Side-chain changes in a nanobody against a PadR family regulator

The surface covered by the nanobody lay across helices and strands of a PadR family transcriptional regulator from Bacteroidota. The helices presented a tyrosine, and the strands a tryptophan and a proline, with charged residues nearby. All structures and binding effects described here were computed, and none was measured.

Target sequence: MKNEFLKNWETQLKKGLLPYFVLRALEGQERYGYELIQHLKDDFNTEVTESTMYPLLTRLQKEELLVSKWIEQPTGIPRKYYYISDHGRANLAEMKKSIDENLTK

Starting nanobody, numbered sequentially along the chain: QVQLQESGGGLVQAGGSLRLSCAASGSIADVELITWYRQAPGKQREWVATMMDDGGIKYASSVEGRFTLSRDNAKNTVYLQMNSLKPEDTAVYYCNLLKAMKHYWGQGTQVTVSS

Predicted complex (target, then binder):
Amino acid sequence: MKNEFLKNWETQLKKGLLPYFVLRALEGQERYGYELIQHLKDDFNTEVTESTMYPLLTRLQKEELLVSKWIEQPTGIPRKYYYISDHGRANLAEMKKSIDENLTK
Amino acid sequence: QVQLQESGGGLVQAGGSLRLSCAASGSIADVELITWYRQAPGKQREWVATMMDDGGIKYASSVEGRFTLSRDNAKNTVYLQMNSLKPEDTAVYYCNLLKAMKHYWGQGTQVTVSS
Repeated sequence: MKNEFLKNWETQLKKGLLPYFVLRALEGQERYGYELIQHLKDDFNTEVTESTMYPLLTRLQKEELLVSKWIEQPTGIPRKYYYISDHGRANLAEMKKSIDENLTK
Repeated sequence: QVQLQESGGGLVQAGGSLRLSCAASGSIADVELITWYRQAPGKQREWVATMMDDGGIKYASSVEGRFTLSRDNAKNTVYLQMNSLKPEDTAVYYCNLLKAMKHYWGQGTQVTVSS
């Protein structure tokens, strides 16, 4: 069981890693916003609200690390899916290298 | 936090027109989806029209060609122009905005189309 100091420290660490977690979540498949939130919780043990996720996705899209498309649904209301771009894949590779060089050794 | 207020409903004869407004308490420039729904008594809520942030607009087949969805960002207001109204269009109409991945709802405005 982690004490309050470690819980707060992990929270700050995960906030800095959010762009990395998002790109990792999109590496293998496209996802819509709710799936991204759920995936970060399930696979990276990181709880993120919509108020945090939306500005992050907007910034990553402006930096061309991901793109979005409205995909038709049987209900008639489209859903916005996010896709990692080629530029995003290149940046993700550099992030992995940076993490390996600075954090795991 | 966005508050929405629909207006423009009322009683109109078949073949008539109404323009619904949905006024937002804040900016709508960054809204991802603008959607109108309607609910007739005893029925499930029904999708009417959606505008996406890429400029695309989609309509339910029952209203296509008769209804027009538009927005005025300077006034933070969304509009639904309803022409050639039919008694089947009678319902409470609801505005919904998806902003920052959250949905915001208005209270609804009654539209009644008499034969």

Initially, the nanobody's CDR1 loop met target Tyr54 and Trp70, CDR2 gathered around target Trp70 and Pro78, and CDR3 rested on the helices. Framework residues covered target Gly76 and Ile77. Each step altered the template, meaning the best nanobody so far.

The first step combined p.Leu33Met, p.Asp53Asn and p.Lys58Arg. Leu33 and Asp53 had touched target Trp70, with Asp53 also hydrogen-bonding to it and forming a salt bridge with target Lys80. Lys58 had paired with target Glu72 and lain against Pro78. The takeaway was that predicted binding deteriorated sharply. No reliable pose emerged. Losing the charge of Asp53 was a plausible cause, although it was not isolated.

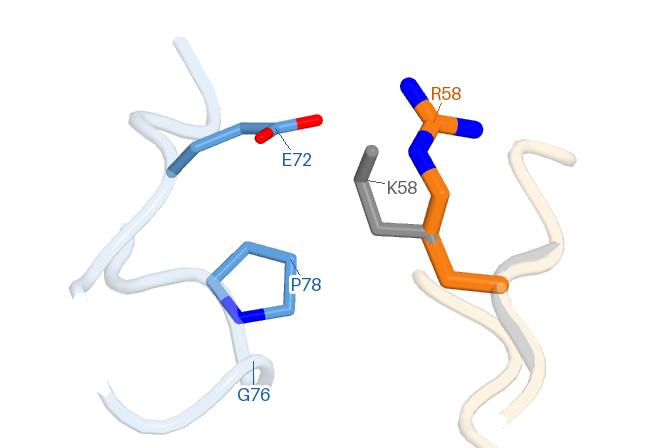
The p.Lys58Arg change, laid onto the earlier pose, with the old side chain gray, the new one orange and target Glu72, Gly76 and Pro78 blue. Dashes in these pictures mark polar contacts in a single prediction; the text follows the consensus of the predictions, so the two can differ.

Next came p.Thr50Val, p.Asp53Gly and p.Ala100Ile. Thr50 had grazed target Ile77 and Pro78, Asp53 had held target Trp70 and Lys80, and Ala100 had met target Tyr54. With these changes, affinity was expected to fall steeply. The nanobody could not be placed with confidence. Suspicion again fell on Asp53, though either companion change might have contributed.

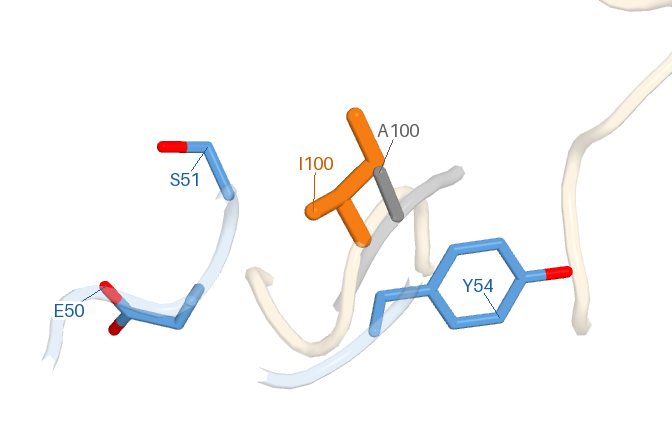
The p.Ala100Ile change beside target Glu50, Ser51 and Tyr54.

In CDR3, p.Ala100His alone replaced the methyl group resting on target Tyr54. This variant was predicted to bind better and became the template. Histidine kept the same partner, and its ring probably offered the tyrosine a broader surface.

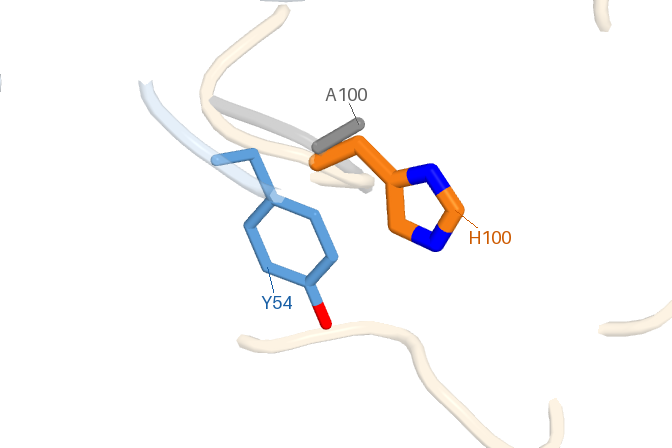
The p.Ala100His change beside target Tyr54.

In CDR1, p.Glu32Leu replaced a glutamate lying against target Tyr54 and Trp70. The upshot was a large deterioration in modelled binding. No dependable pose remained, suggesting that this position did not suit a purely hydrophobic side chain despite its aromatic neighbours.

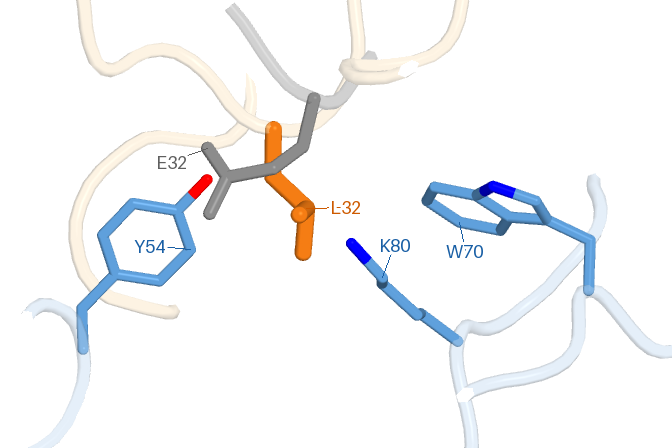
The p.Glu32Leu change near target Tyr54, Trp70 and Lys80.

The p.Met52Phe change altered a CDR2 residue nestled against target Trp70 and Pro78. With phenylalanine there, affinity was expected to decrease greatly. The pose became uncertain, perhaps because a rigid ring could not fit where flexible methionine had.

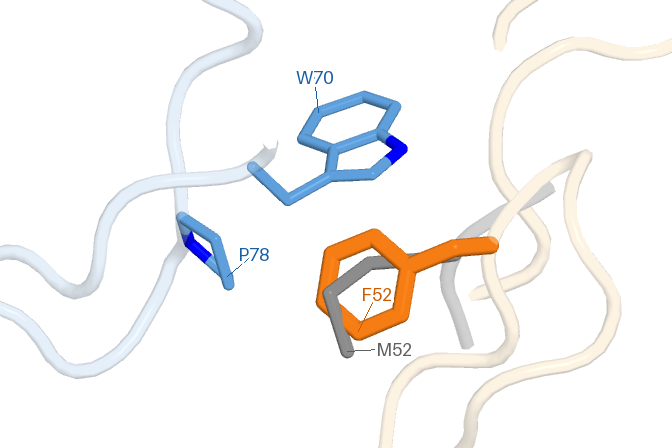
The p.Met52Phe change beside target Trp70 and Pro78.

The following step was p.Asp30Gln. Asp30, whose backbone had initially hydrogen-bonded to target Tyr54, only brushed it in the template. The variant bound worse in the predictions. Glutamine also brushed the tyrosine, while nanobody Met101 lost target Ile37, so the effect may have been indirect.

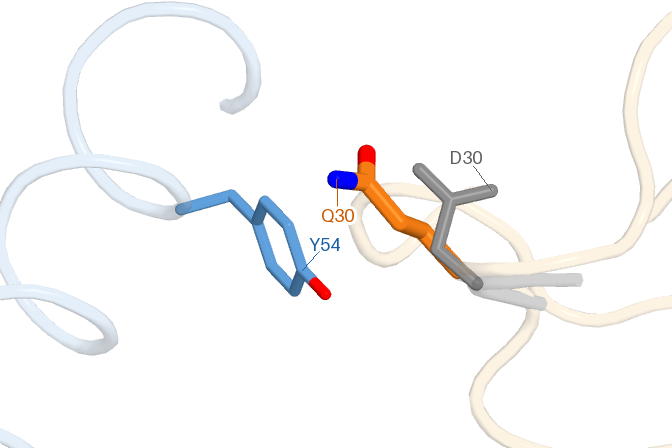
The p.Asp30Gln change near target Tyr54.

In CDR2, p.Asp54Asn neutralized a residue touching target Trp70. The conclusion was that computed binding improved, and the change was retained. Asparagine preserved the contact, and a neutral amide was probably easier to shield from water than a carboxylate.

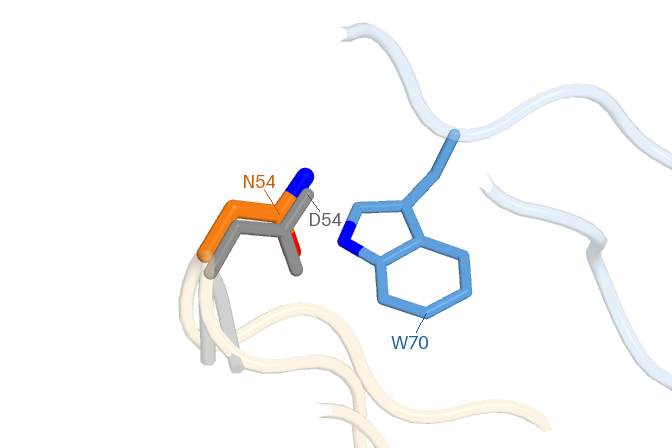
The p.Asp54Asn change beside target Trp70.

Another neighbour of target Trp70 was replaced in p.Leu33His. In this case, affinity was predicted to decrease. Histidine still met the tryptophan, and nanobody Thr50 gained target Pro78, but Lys58 no longer lay against target Glu72, possibly an unfavourable exchange.

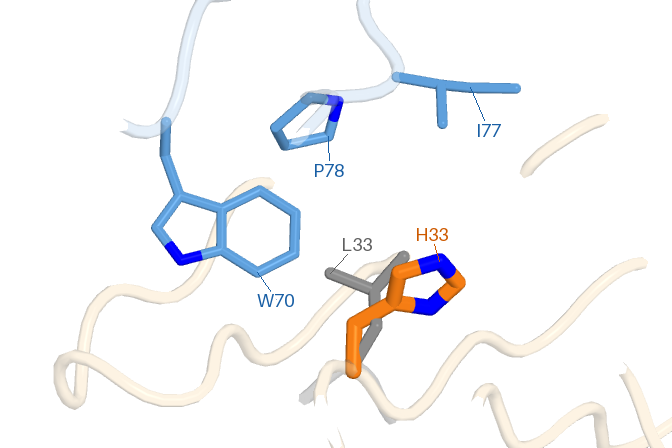
The p.Leu33His change near target Trp70, Ile77 and Pro78.

The p.Glu32Pro change returned to the glutamate beside target Tyr54 and Trp70. This variant was modelled as binding far worse. It had no trustworthy pose. Proline restricts the backbone, but the similar result with leucine pointed to their shared loss of a polar, acidic group.

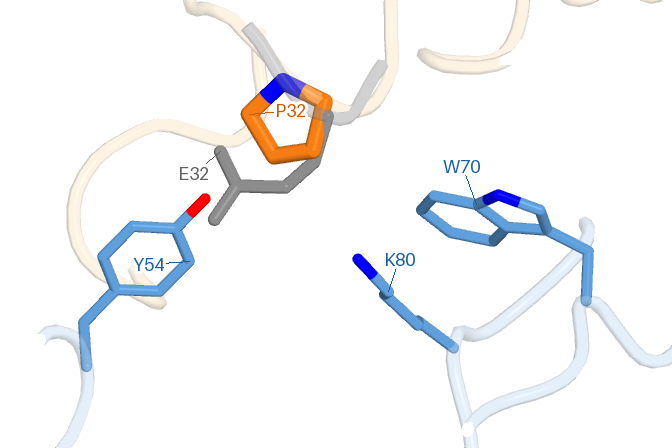
The p.Glu32Pro change near target Tyr54, Trp70 and Lys80.

In CDR3, p.Leu98Glu introduced a charge where leucine had no persistent target contact. The takeaway here was weaker predicted binding. Glutamate made no lasting contact either. Nanobody Glu32 gained a salt bridge to target Lys80, but Met101 lost target Gly33, Ile37 and Glu50, suggesting that the loop had shifted.

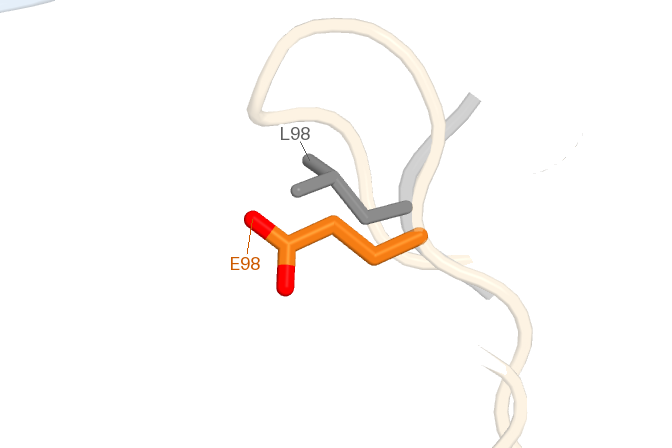
The p.Leu98Glu change, with no target residue close enough to draw.

The p.Gly56Ser change added a side chain at a CDR2 position without a steady target partner. With serine, affinity was expected to drop. Serine found no partner, and nanobody Lys58 lost target Pro78. The loop may have relied on the backbone freedom of glycine.

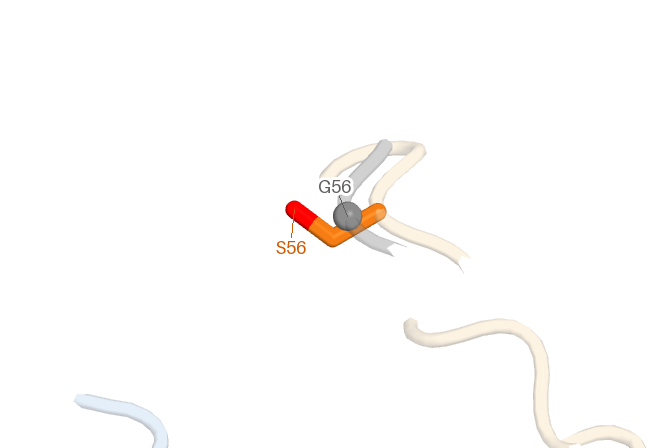
The p.Gly56Ser change, with no target residue in drawing range.

Then p.His100Lys exchanged the ring on target Tyr54 for a flexible, charged chain. The variant was predicted to bind worse. Lysine still reached the tyrosine and nanobody Glu32 paired with target Lys80, while Lys58 left target Pro78. As with alanine, the missing ring was a likely disadvantage.

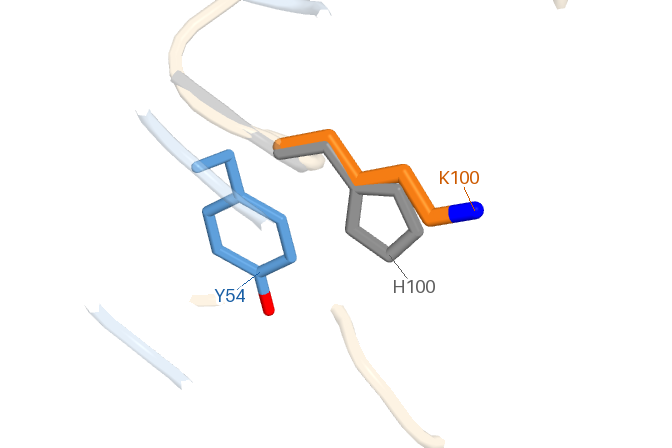
The p.His100Lys change beside target Tyr54.

The next step joined p.Leu33His, p.Leu98Glu and p.Met101Leu. Leu33 had touched target Trp70, Leu98 had lacked a steady partner, and Met101 had spanned target Gly33, Ile37, Glu50, Met53 and Tyr54. The upshot was improved computed binding, and all three entered the template.

His33 retained target Trp70, Glu98 remained unpartnered, and Leu101 covered target Glu50, Met53 and Tyr54. Nanobody Trp47 and Thr50 gained target Pro78, whereas Glu32, Tyr37 and Lys58 lost their packing against target Trp70, Ile77 and Glu72, respectively. The first two changes had each been unfavourable alone, so leucine may have outweighed them, or the three may have settled the interface cooperatively.

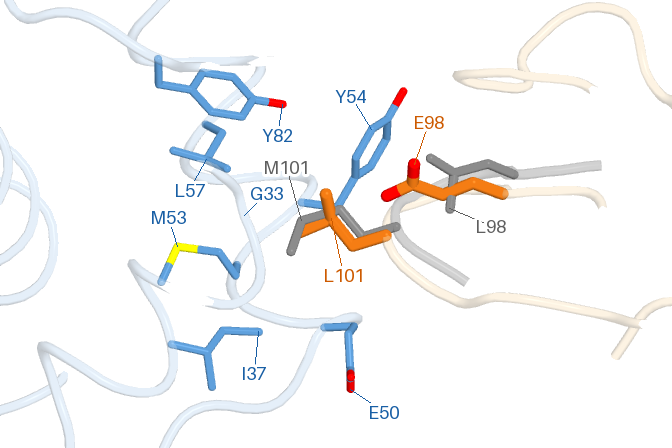
The p.Met101Leu and p.Leu98Glu changes, with target residues including Glu50, Met53 and Tyr54.

The p.Glu32Asp change shortened a side chain that now only skimmed target Tyr54, Trp70 and Lys80. Given this change, affinity was predicted to decline. Aspartate nevertheless formed a salt bridge with target Lys80. Considered alongside leucine and proline, it suggested that the length of glutamate mattered as well as its charge.

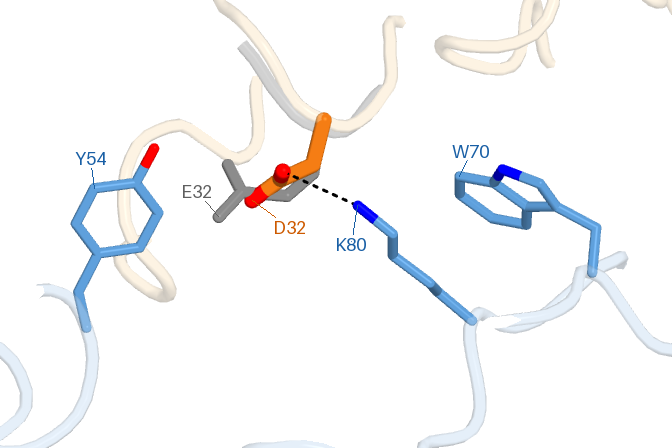
The p.Glu32Asp change near target Tyr54, Trp70 and Lys80.

In CDR3, p.His103Gln replaced a residue with no sustained target contact. The variant was predicted to bind better and was carried forward. Glutamine had no such contact either, leaving the gain unexplained.

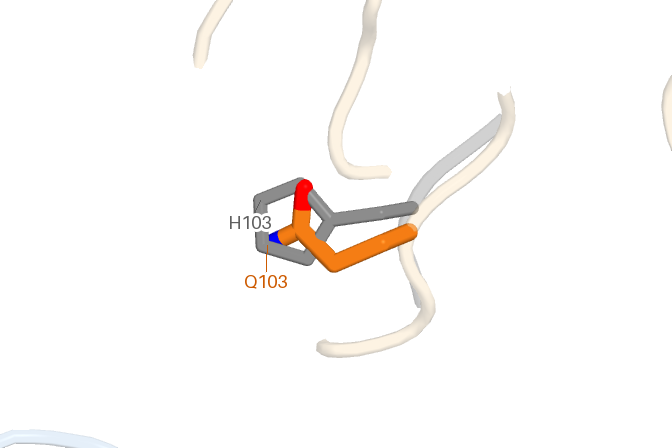
The p.His103Gln change, with no target residue near enough to show.

The p.Leu101Ile change moved the branch point of the side chain on target Glu50, Met53 and Tyr54. The verdict was that modelled binding deteriorated. Isoleucine kept those partners and added target Gly33, but branching nearer the backbone may have made the fit less comfortable.

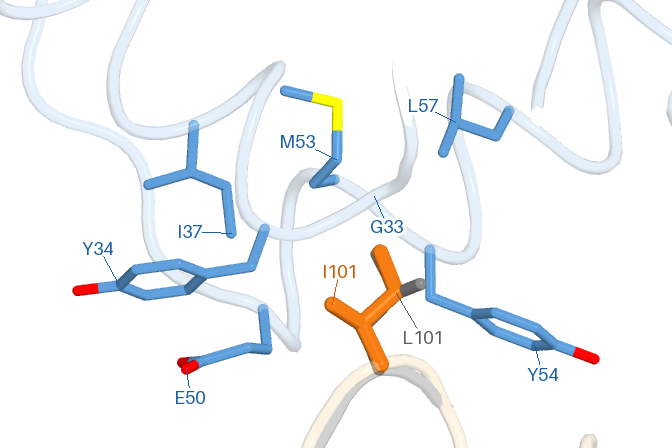
The p.Leu101Ile change, with target residues including Gly33, Glu50, Met53 and Tyr54.

Another step combined p.Asn54Asp, p.His100Lys and p.Leu101Met. Asn54 had touched target Trp70, His100 target Tyr54, and Leu101 target Glu50, Met53 and Tyr54. With all three, affinity was expected to decrease. These contacts persisted, and methionine added target Gly33 and Leu57. Aspartate and lysine had each been inferior in single comparisons and probably contributed, while the share of methionine remained unresolved.

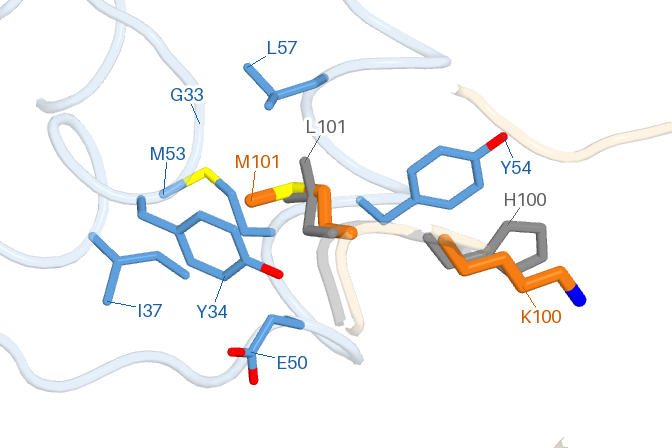
The p.Leu101Met and p.His100Lys changes, with target residues including Glu50, Met53, Tyr54 and Leu57.

The best design carried p.Leu33His, p.Asp54Asn, p.Leu98Glu, p.Ala100His, p.Met101Leu and p.His103Gln. It had a confidently modelled interface and was predicted to bind far better than the starting nanobody.

Final sequence: QVQLQESGGGLVQAGGSLRLSCAASGSIADVEHITWYRQAPGKQREWVATMMDNGGIKYASSVEGRFTLSRDNAKNTVYLQMNSLKPEDTAVYYCNLEKHLKQYWGQGTQVTVSS

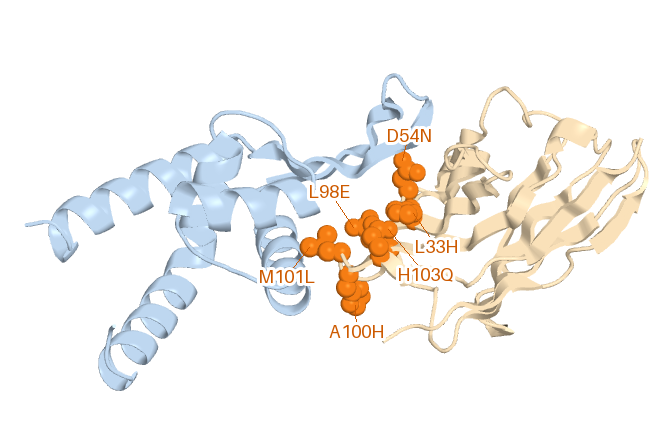
The whole final complex, with the target pale blue, the nanobody pale orange and side chains differing from the start as orange spheres.

On the target's strands, the predictions favoured surrounding Trp70 with the nanobody's flexible Met52, neutral Asn54 and acidic Asp53, which hydrogen-bonded to it and paired with target Lys80. His33 joined them, but was favoured only alongside its companion changes. Nanobody Trp47, Thr50, Met52 and Lys58 enclosed target Pro78. On the helices, the preference was for a histidine ring at nanobody position 100 against target Tyr54 and for leucine over isoleucine at 101, while Lys102 lay against target Glu50 and hydrogen-bonded to target Ser51.

The predictions argued against replacing nanobody Glu32, and against glutamine at 30, phenylalanine at 52 or serine at 56. Removing Asp53 also appeared risky, though it was tested only in combinations. Overall, they favoured side chains of suitable shape and polarity, since an extra contact or salt bridge repeatedly accompanied weaker predicted binding.